The target is a DUF1828 domain-containing protein from Weissella.

Target sequence: MIDITQLENAWRSENGPKPRFEKMTADIVKIETSYLDVEGLPITLYVYEESSLFGSQLRISDGGYVTEDLALAEGRGELTRSELNDVKTQLKGTDVRLDKRDASLYMKTKFEDYDVDVVRLCETIQRLQQ

Starting nanobody, numbered sequentially along the chain: DVQLVESGGGLVQAGGSLRLSCAASGFTLFTFYMYWGRQAPGKGREWVSGIRYDSGRTAYASSVKGRFTISRDNAKNTLYLQMNNLKPEDTALYYCARKVRIGGATEYWGQGTQVTVSS

The two are predicted to dock like this:
Amino acid sequence: MIDITQLENAWRSENGPKPRFEKMTADIVKIETSYLDVEGLPITLYVYEESSLFGSQLRISDGGYVTEDLALAEGRGELTRSELNDVKTQLKGTDVRLDKRDASLYMKTKFEDYDVDVVRLCETIQRLQQ
Amino acid sequence: DVQLVESGGGLVQAGGSLRLSCAASGFTLFTFYMYWGRQAPGKGREWVSGIRYDSGRTAYASSVKGRFTISRDNAKNTLYLQMNNLKPEDTALYYCARKVRIGGATEYWGQGTQVTVSS
Repeated sequence: MIDITQLENAWRSENGPKPRFEKMTADIVKIETSYLDVEGLPITLYVYEESSLFGSQLRISDGGYVTEDLALAEGRGELTRSELNDVKTQLKGTDVRLDKRDASLYMKTKFEDYDVDVVRLCETIQRLQQ
Repeated sequence: DVQLVESGGGLVQAGGSLRLSCAASGFTLFTFYMYWGRQAPGKGREWVSGIRYDSGRTAYASSVKGRFTISRDNAKNTLYLQMNNLKPEDTALYYCARKVRIGGATEYWGQGTQVTVSS
């Protein structure tokens, strides 16, 4: 279970204006950032815990919206495998990963660094949407 | 239990209109897209229209653009498809679908509602 108050208090001002936080479920926090997408709307990300062999770890995800927007521009509900590979290629050299099963863009993060990684994911999203 | 229940289908003459509804239960809507698909007899499934969670963006297959309008009512947890100027080639089983992409991929769809357009 993720504590919204802890996330809010951990946001460092050098990473920009504090996002708006909203609990979506017991396990998922929605973060409405100050970064704007290609439509001029706030980029919204999702923070949740995932289990690993060494305990829990945070994941920051776009919820699949970037690849869904790409598919919608083509008049489809999802990207082809080839198009997903193109996205994966564009992510090379970054810490942003493509989950090809759900087409989400995500980063693995730690609580102490989540705000930096939110910024990194937003910047990557903006670059991909150019 | 996640359920999607479509309604509003029926028999209509070409040029007519129908409004389909998709009632969702058993989950909280996330920022994922919801969409309408259709399947004509003997054909594969066709994506018809999708809507982004914040209703800031909709998209349509070229075959329905300008005739169909997707919308949703968050208070009723319901997705709609307004279909105008219907054509015989719109005859199909129409279904709504949702993908949940946070914490893993899961796709839910309803049983569908039949739309039959007579010439």

Every structure and outcome here is computed rather than measured.

## Step 1

We begin with Y33M/A59T/R101S. Binder Y33 and A59 rest on target L72, while binder Y33 and R101 meet target E68. Predicted affinity turns out lower, so the starting design remains our reference. No reliable pose emerges to tell us why.

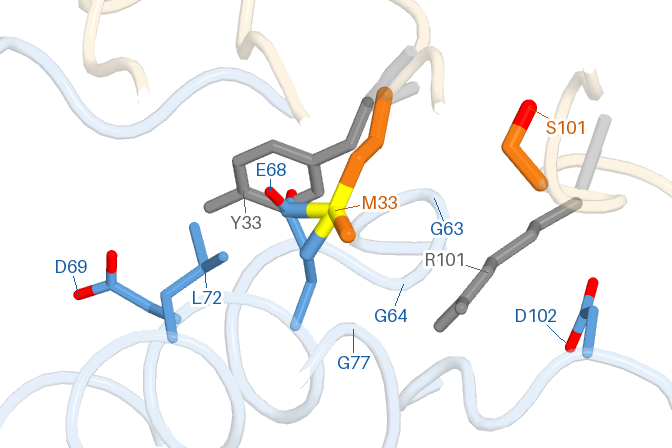
R101S and Y33M near target E68 and L72, with old side chains gray, new ones orange and target residues blue. The close-ups each come from a single predicted structure, whose polar contacts are dashed; the text goes by what most predictions agree on, which may be fewer bonds.

## Step 2

In L29G/Y33E/A59R, binder L29 has no steady partner, and the other two touch target L72. The variant is predicted to perform on par with the reference, which stays. In a shifted pose, binder E33 sits near target E68, while binder R59 pairs with target D69. Repulsion and attraction may cancel.

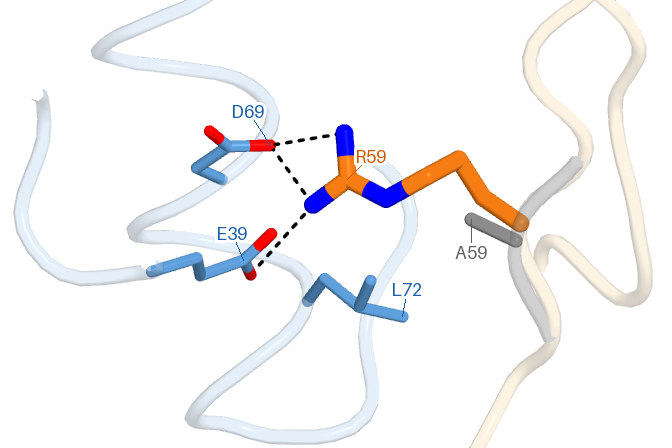
A59R near target D69 and L72, with the old binder overlaid on the new pose.

## Step 3

L29S/R52L/R101M replaces the idle leucine and two arginines: binder R52 pairs with target D37 and D69, and binder R101 with target E68. With these edits, binding is expected to improve, and we carry them forward.

Binder L52 lies against target Y65, E68, D69 and L72, and binder M101 against target G63, G64 and D102. Even near acids, nonpolar packing may outweigh salt bridges, whose charges must shed water to pair.

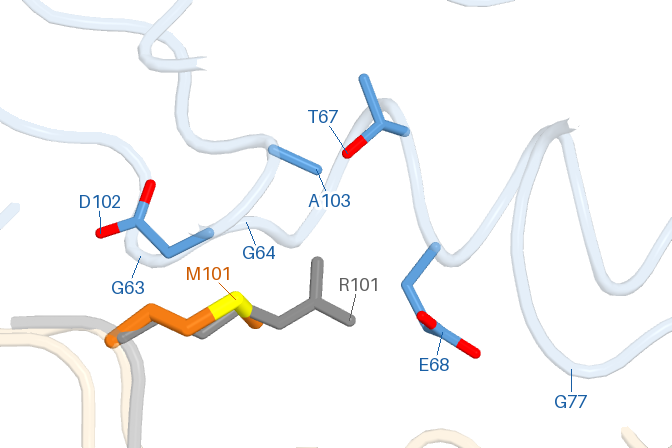
R101M near target G63, G64, E68 and D102.

## Step 4

Now take F32I/G103P/A105V. These binder residues touch target Y46, Y48 (faintly) and D102, respectively. Modelled affinity comes out higher, giving us a new reference.

The binder repositions, with its I32 on target T44 and Y65, its P103 on target Y48, and its V105 grazing target M24 and T25. Proline may stiffen CDR3 while offering the tyrosine a nonpolar ring, though no edit is isolated.

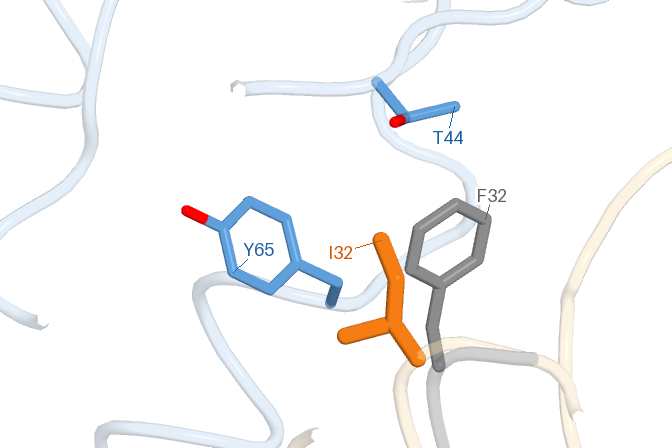
F32I near target T44 and Y65, with the old binder overlaid on the new pose.

## Step 5

In T28S/D54S/I102V, only binder I102 has steady partners: target M24, I28 and Y46. The variant is predicted to fare worse than the reference, so we drop it.

Valine keeps those partners, and both serines find contacts. But binder W47 and L52 let go of target L72, which may cost more.

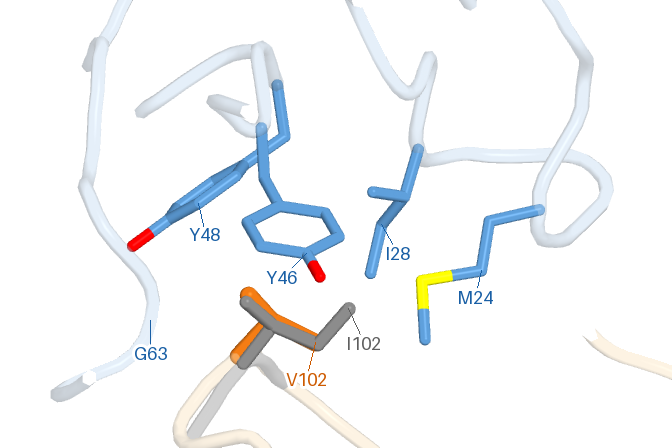
I102V among target M24, I28, Y46 and Y48.

## Step 6

Next is Y33K/R57E/P103Y. Binder Y33 hydrogen-bonds to target E68, binder R57 pairs with target D69, and the proline leans on target Y48. If these go in, predicted binding weakens sharply, and the reference stands. There is no trustworthy pose, but a glutamate facing target D69 would plausibly be repelled.

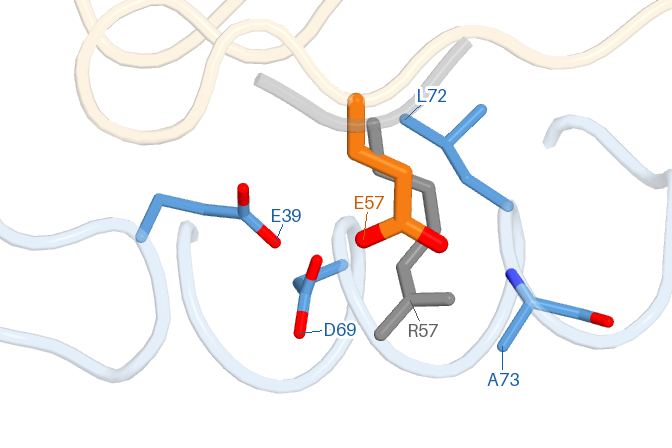
R57E near target E39 and D69, with the variant overlaid on the earlier pose.

## Step 7

S29F/P103G/T106Y changes two binder residues without steady contacts, plus the proline on target Y48. Computed affinity turns out lower, so we keep the reference.

The pose moves, glycine only brushes target Y48, and neither new aromatic finds a lasting partner. That fits a useful role for proline's ring.

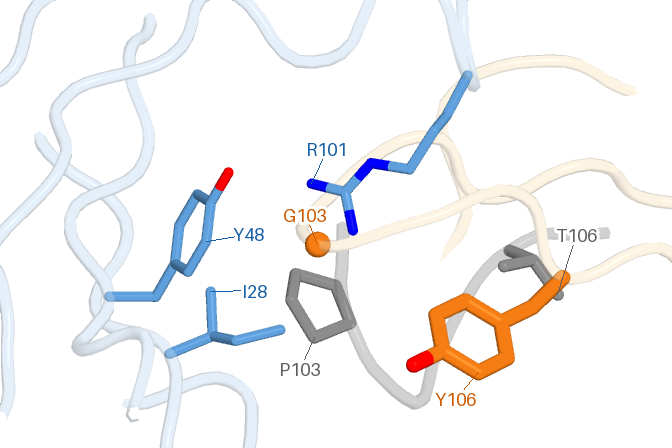
P103G and T106Y, shown with target I28, Y48 and R101.

## Step 8

Consider I32L/A59F/M101N. Binder I32 touches target T44 and Y65, binder A59 touches target L72 and G75, and binder M101 meets target G63 and D102. The variant performs far worse in prediction and is set aside.

All three replacements make contacts, but the pose shifts and binder R57 loses its salt bridge to target D69. Perhaps the altered shapes unseat the binder.

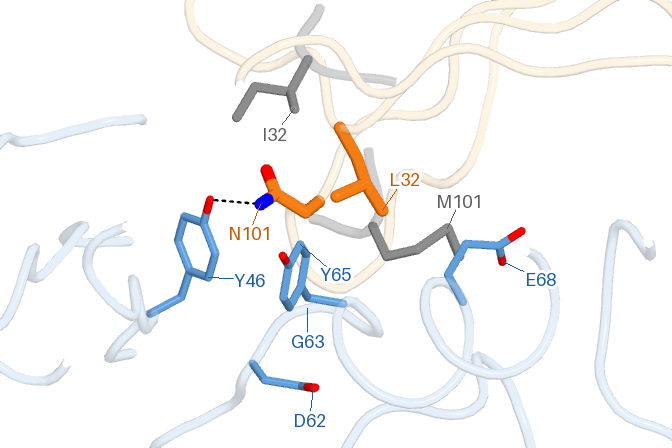
M101N and I32L near target Y46 and Y65, with the old binder overlaid on the new pose.

## Step 9

V100I/I102W enlarges two binder residues that share target Y46, the second also touching target M24 and I28. With this pair, binding is expected to improve, and it becomes the reference.

Binder I100 has no steady contact, and binder W102 touches only target T25. The gain may be indirect: the pose shifts, settling binder F30 onto target M24, I28 and K30.

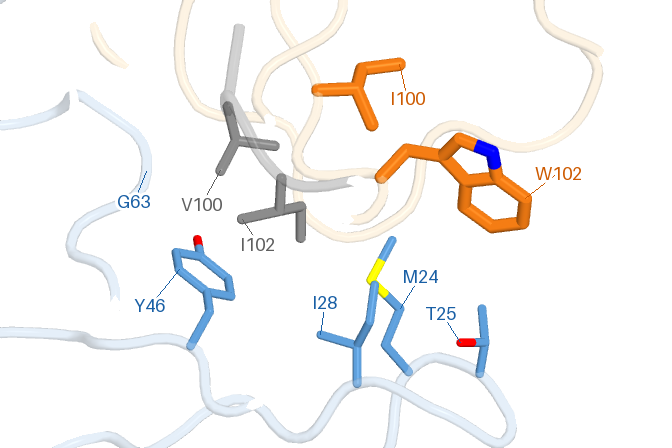
I102W and V100I, shown with target M24, T25, I28 and Y46.

## Step 10

In F27M/Y33V/R57K, binder F27 grazes target M24, binder Y33 holds target E68 and L72, and binder R57 bridges target E39 and D69. Predicted affinity is much lower, and we keep the reference.

Valine loses the hydrogen bond to target E68 and the contact with target L72, while lysine pairs only with target D69. Each seems to do just part of its predecessor's job.

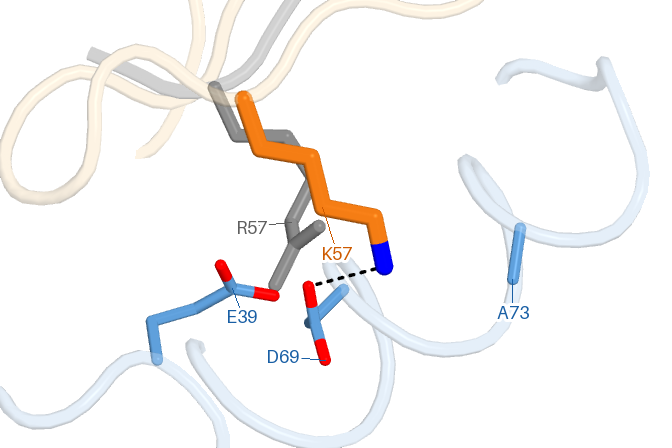
R57K near target E39 and D69.

## Step 11

Now F30S/S55G/M101R. Binder F30 spreads across target E22, M24, I28, K30 and Y46. Binder S55 hydrogen-bonds to target Y65, and binder M101 lies on target Y46 and Y48.

The variant is predicted to fall far below the reference, so we discard it. Without a dependable pose, we can only suspect the loss of two nonpolar anchors.

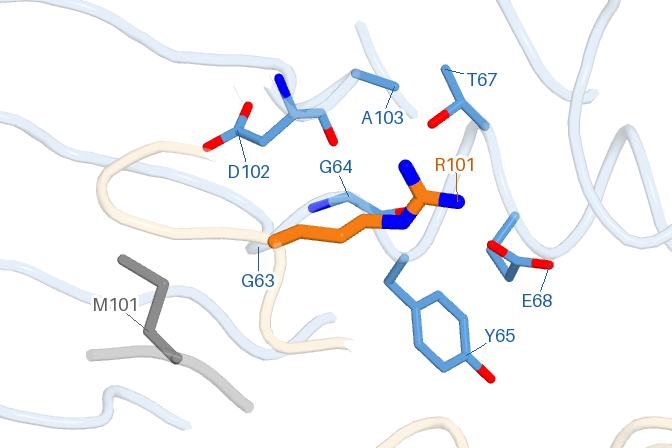
M101R near target G63 and E68, with the variant overlaid on the earlier pose.

## Step 12

In T28S/M34E/D54S, only binder D54 has a steady contact, a salt bridge to target K30. Introduce these, and modelled binding improves, so we carry them forward.

The bridge disappears, binder E34 finds no steady partner, and the backbone of binder G104 gains a hydrogen bond to target Y48. The edited residues' contacts don't explain the gain. Both serines also appeared in step 5, so context may matter.

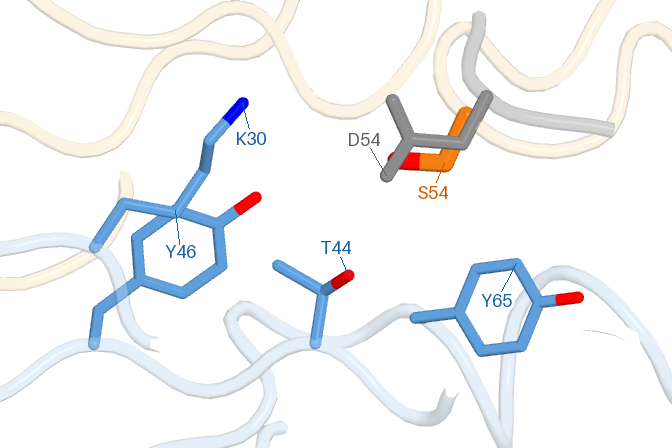
D54S, shown with target K30, T44 and Y65.

## Step 13

Y33N/L52R changes two binder residues that both press on target E68 and L72. Computed affinity ends up far lower, and the reference holds.

Asparagine still hydrogen-bonds to target E68, and arginine pairs with target E68 and D69, but neither covers target L72. As in step 3, packing seems worth more here than added charge.

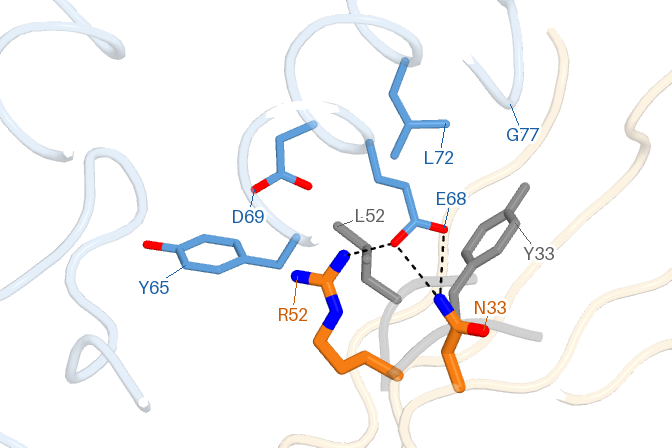
L52R and Y33N near target E68, D69 and L72.

## Step 14

F30S/Y33N/M101G shrinks three side chains. Binder F30 and M101 share target I28 and Y46, while binder Y33 covers target E68 and L72. The variant is predicted to do far worse than the reference, which stays.

Serine and glycine scarcely reach the target, and asparagine again misses target L72. Binder W102 moves onto target I28 and Y46, apparently without making up the loss.

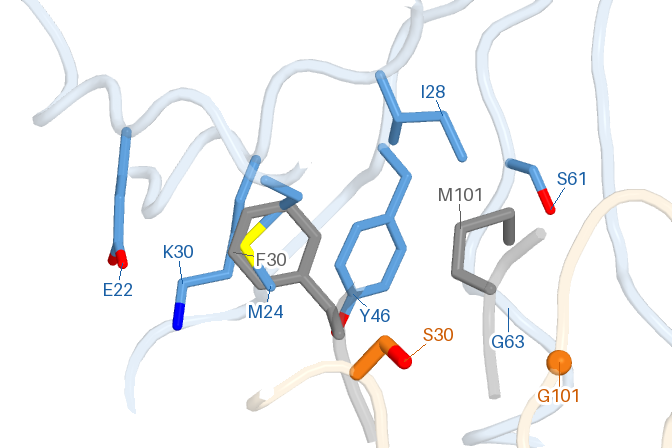
F30S and M101G, shown with target M24, I28, Y46 and G63.

## Step 15

In I32Y/S55G/M101R, binder I32 touches target Y46 and G63, binder S55 skims target L41 and Y65, and binder M101 covers target I28, Y46 and Y48. With these edits, binding is expected to weaken, so we leave them out.

In the shifted pose, neither tyrosine nor glycine holds a contact. Arginine pairs with target E68 and E78, probably a poor exchange for methionine's packing.

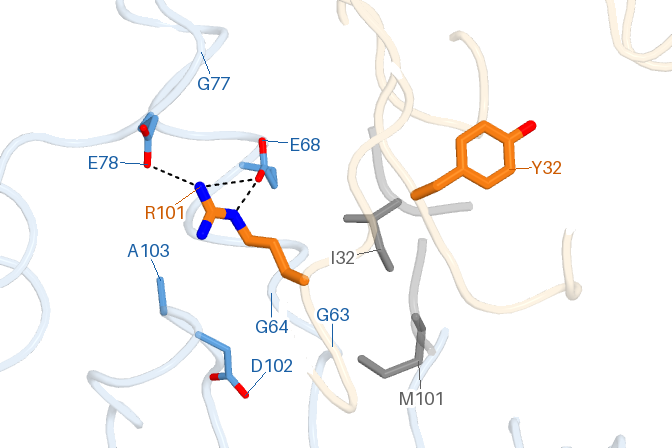
M101R and I32Y, shown with target E68 and E78, with the old binder overlaid on the new pose.

## Step 16

Take I32S/R57L/W102M. Binder I32 sits on target Y46 and G63, binder R57 bridges target E39 and D69, and binder W102 grazes target I28. Predicted affinity comes out lower, and the reference is unchanged.

Leucine and methionine both find packing, but serine does not. The lost salt bridges may be responsible, as may binder F30 slipping off target E22, K30 and Y46.

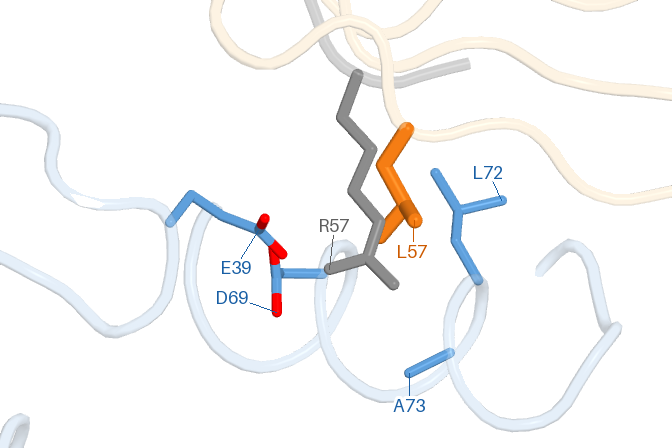
R57L near target E39, D69 and L72.

## What the target wants

The best design comes from step 12 and is predicted to bind far better than the start. It carries T28S/L29S/F32I/M34E/R52L/D54S/V100I/R101M/I102W/G103P/A105V.

Its sequence: DVQLVESGGGLVQAGGSLRLSCAASGFSSFTIYEYWGRQAPGKGREWVSGILYSSGRTAYASSVKGRFTISRDNAKNTLYLQMNNLKPEDTALYYCARKIMWPGVTEYWGQGTQVTVSS

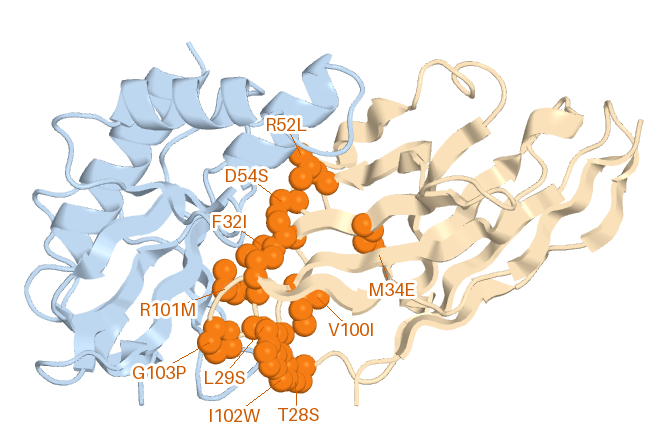
The final complex, with the target pale blue, the binder pale orange and changed side chains as orange spheres.

Because edits came in groups, preferences at single positions are inferences. Over target I28, Y46 and Y48, the predictions favor nonpolar cover from the binder: aromatic F30, branched I32, flexible M101 and rigid P103.

On the target helix carrying E68, D69 and L72, they favor covering the leucine with binder Y33, W47, L52 and small A59, with the tyrosine also hydrogen-bonding to target E68. Positive charge fits selectively: binder R57 spans target E39 and D69, and binder K99, never edited, pairs with target E68.

The predictions favor avoiding small polar replacements for binder F30 and M101, arginine at binder positions 52 and 101, and loss of binder R57. Here, a new salt bridge seldom seems to repay lost packing.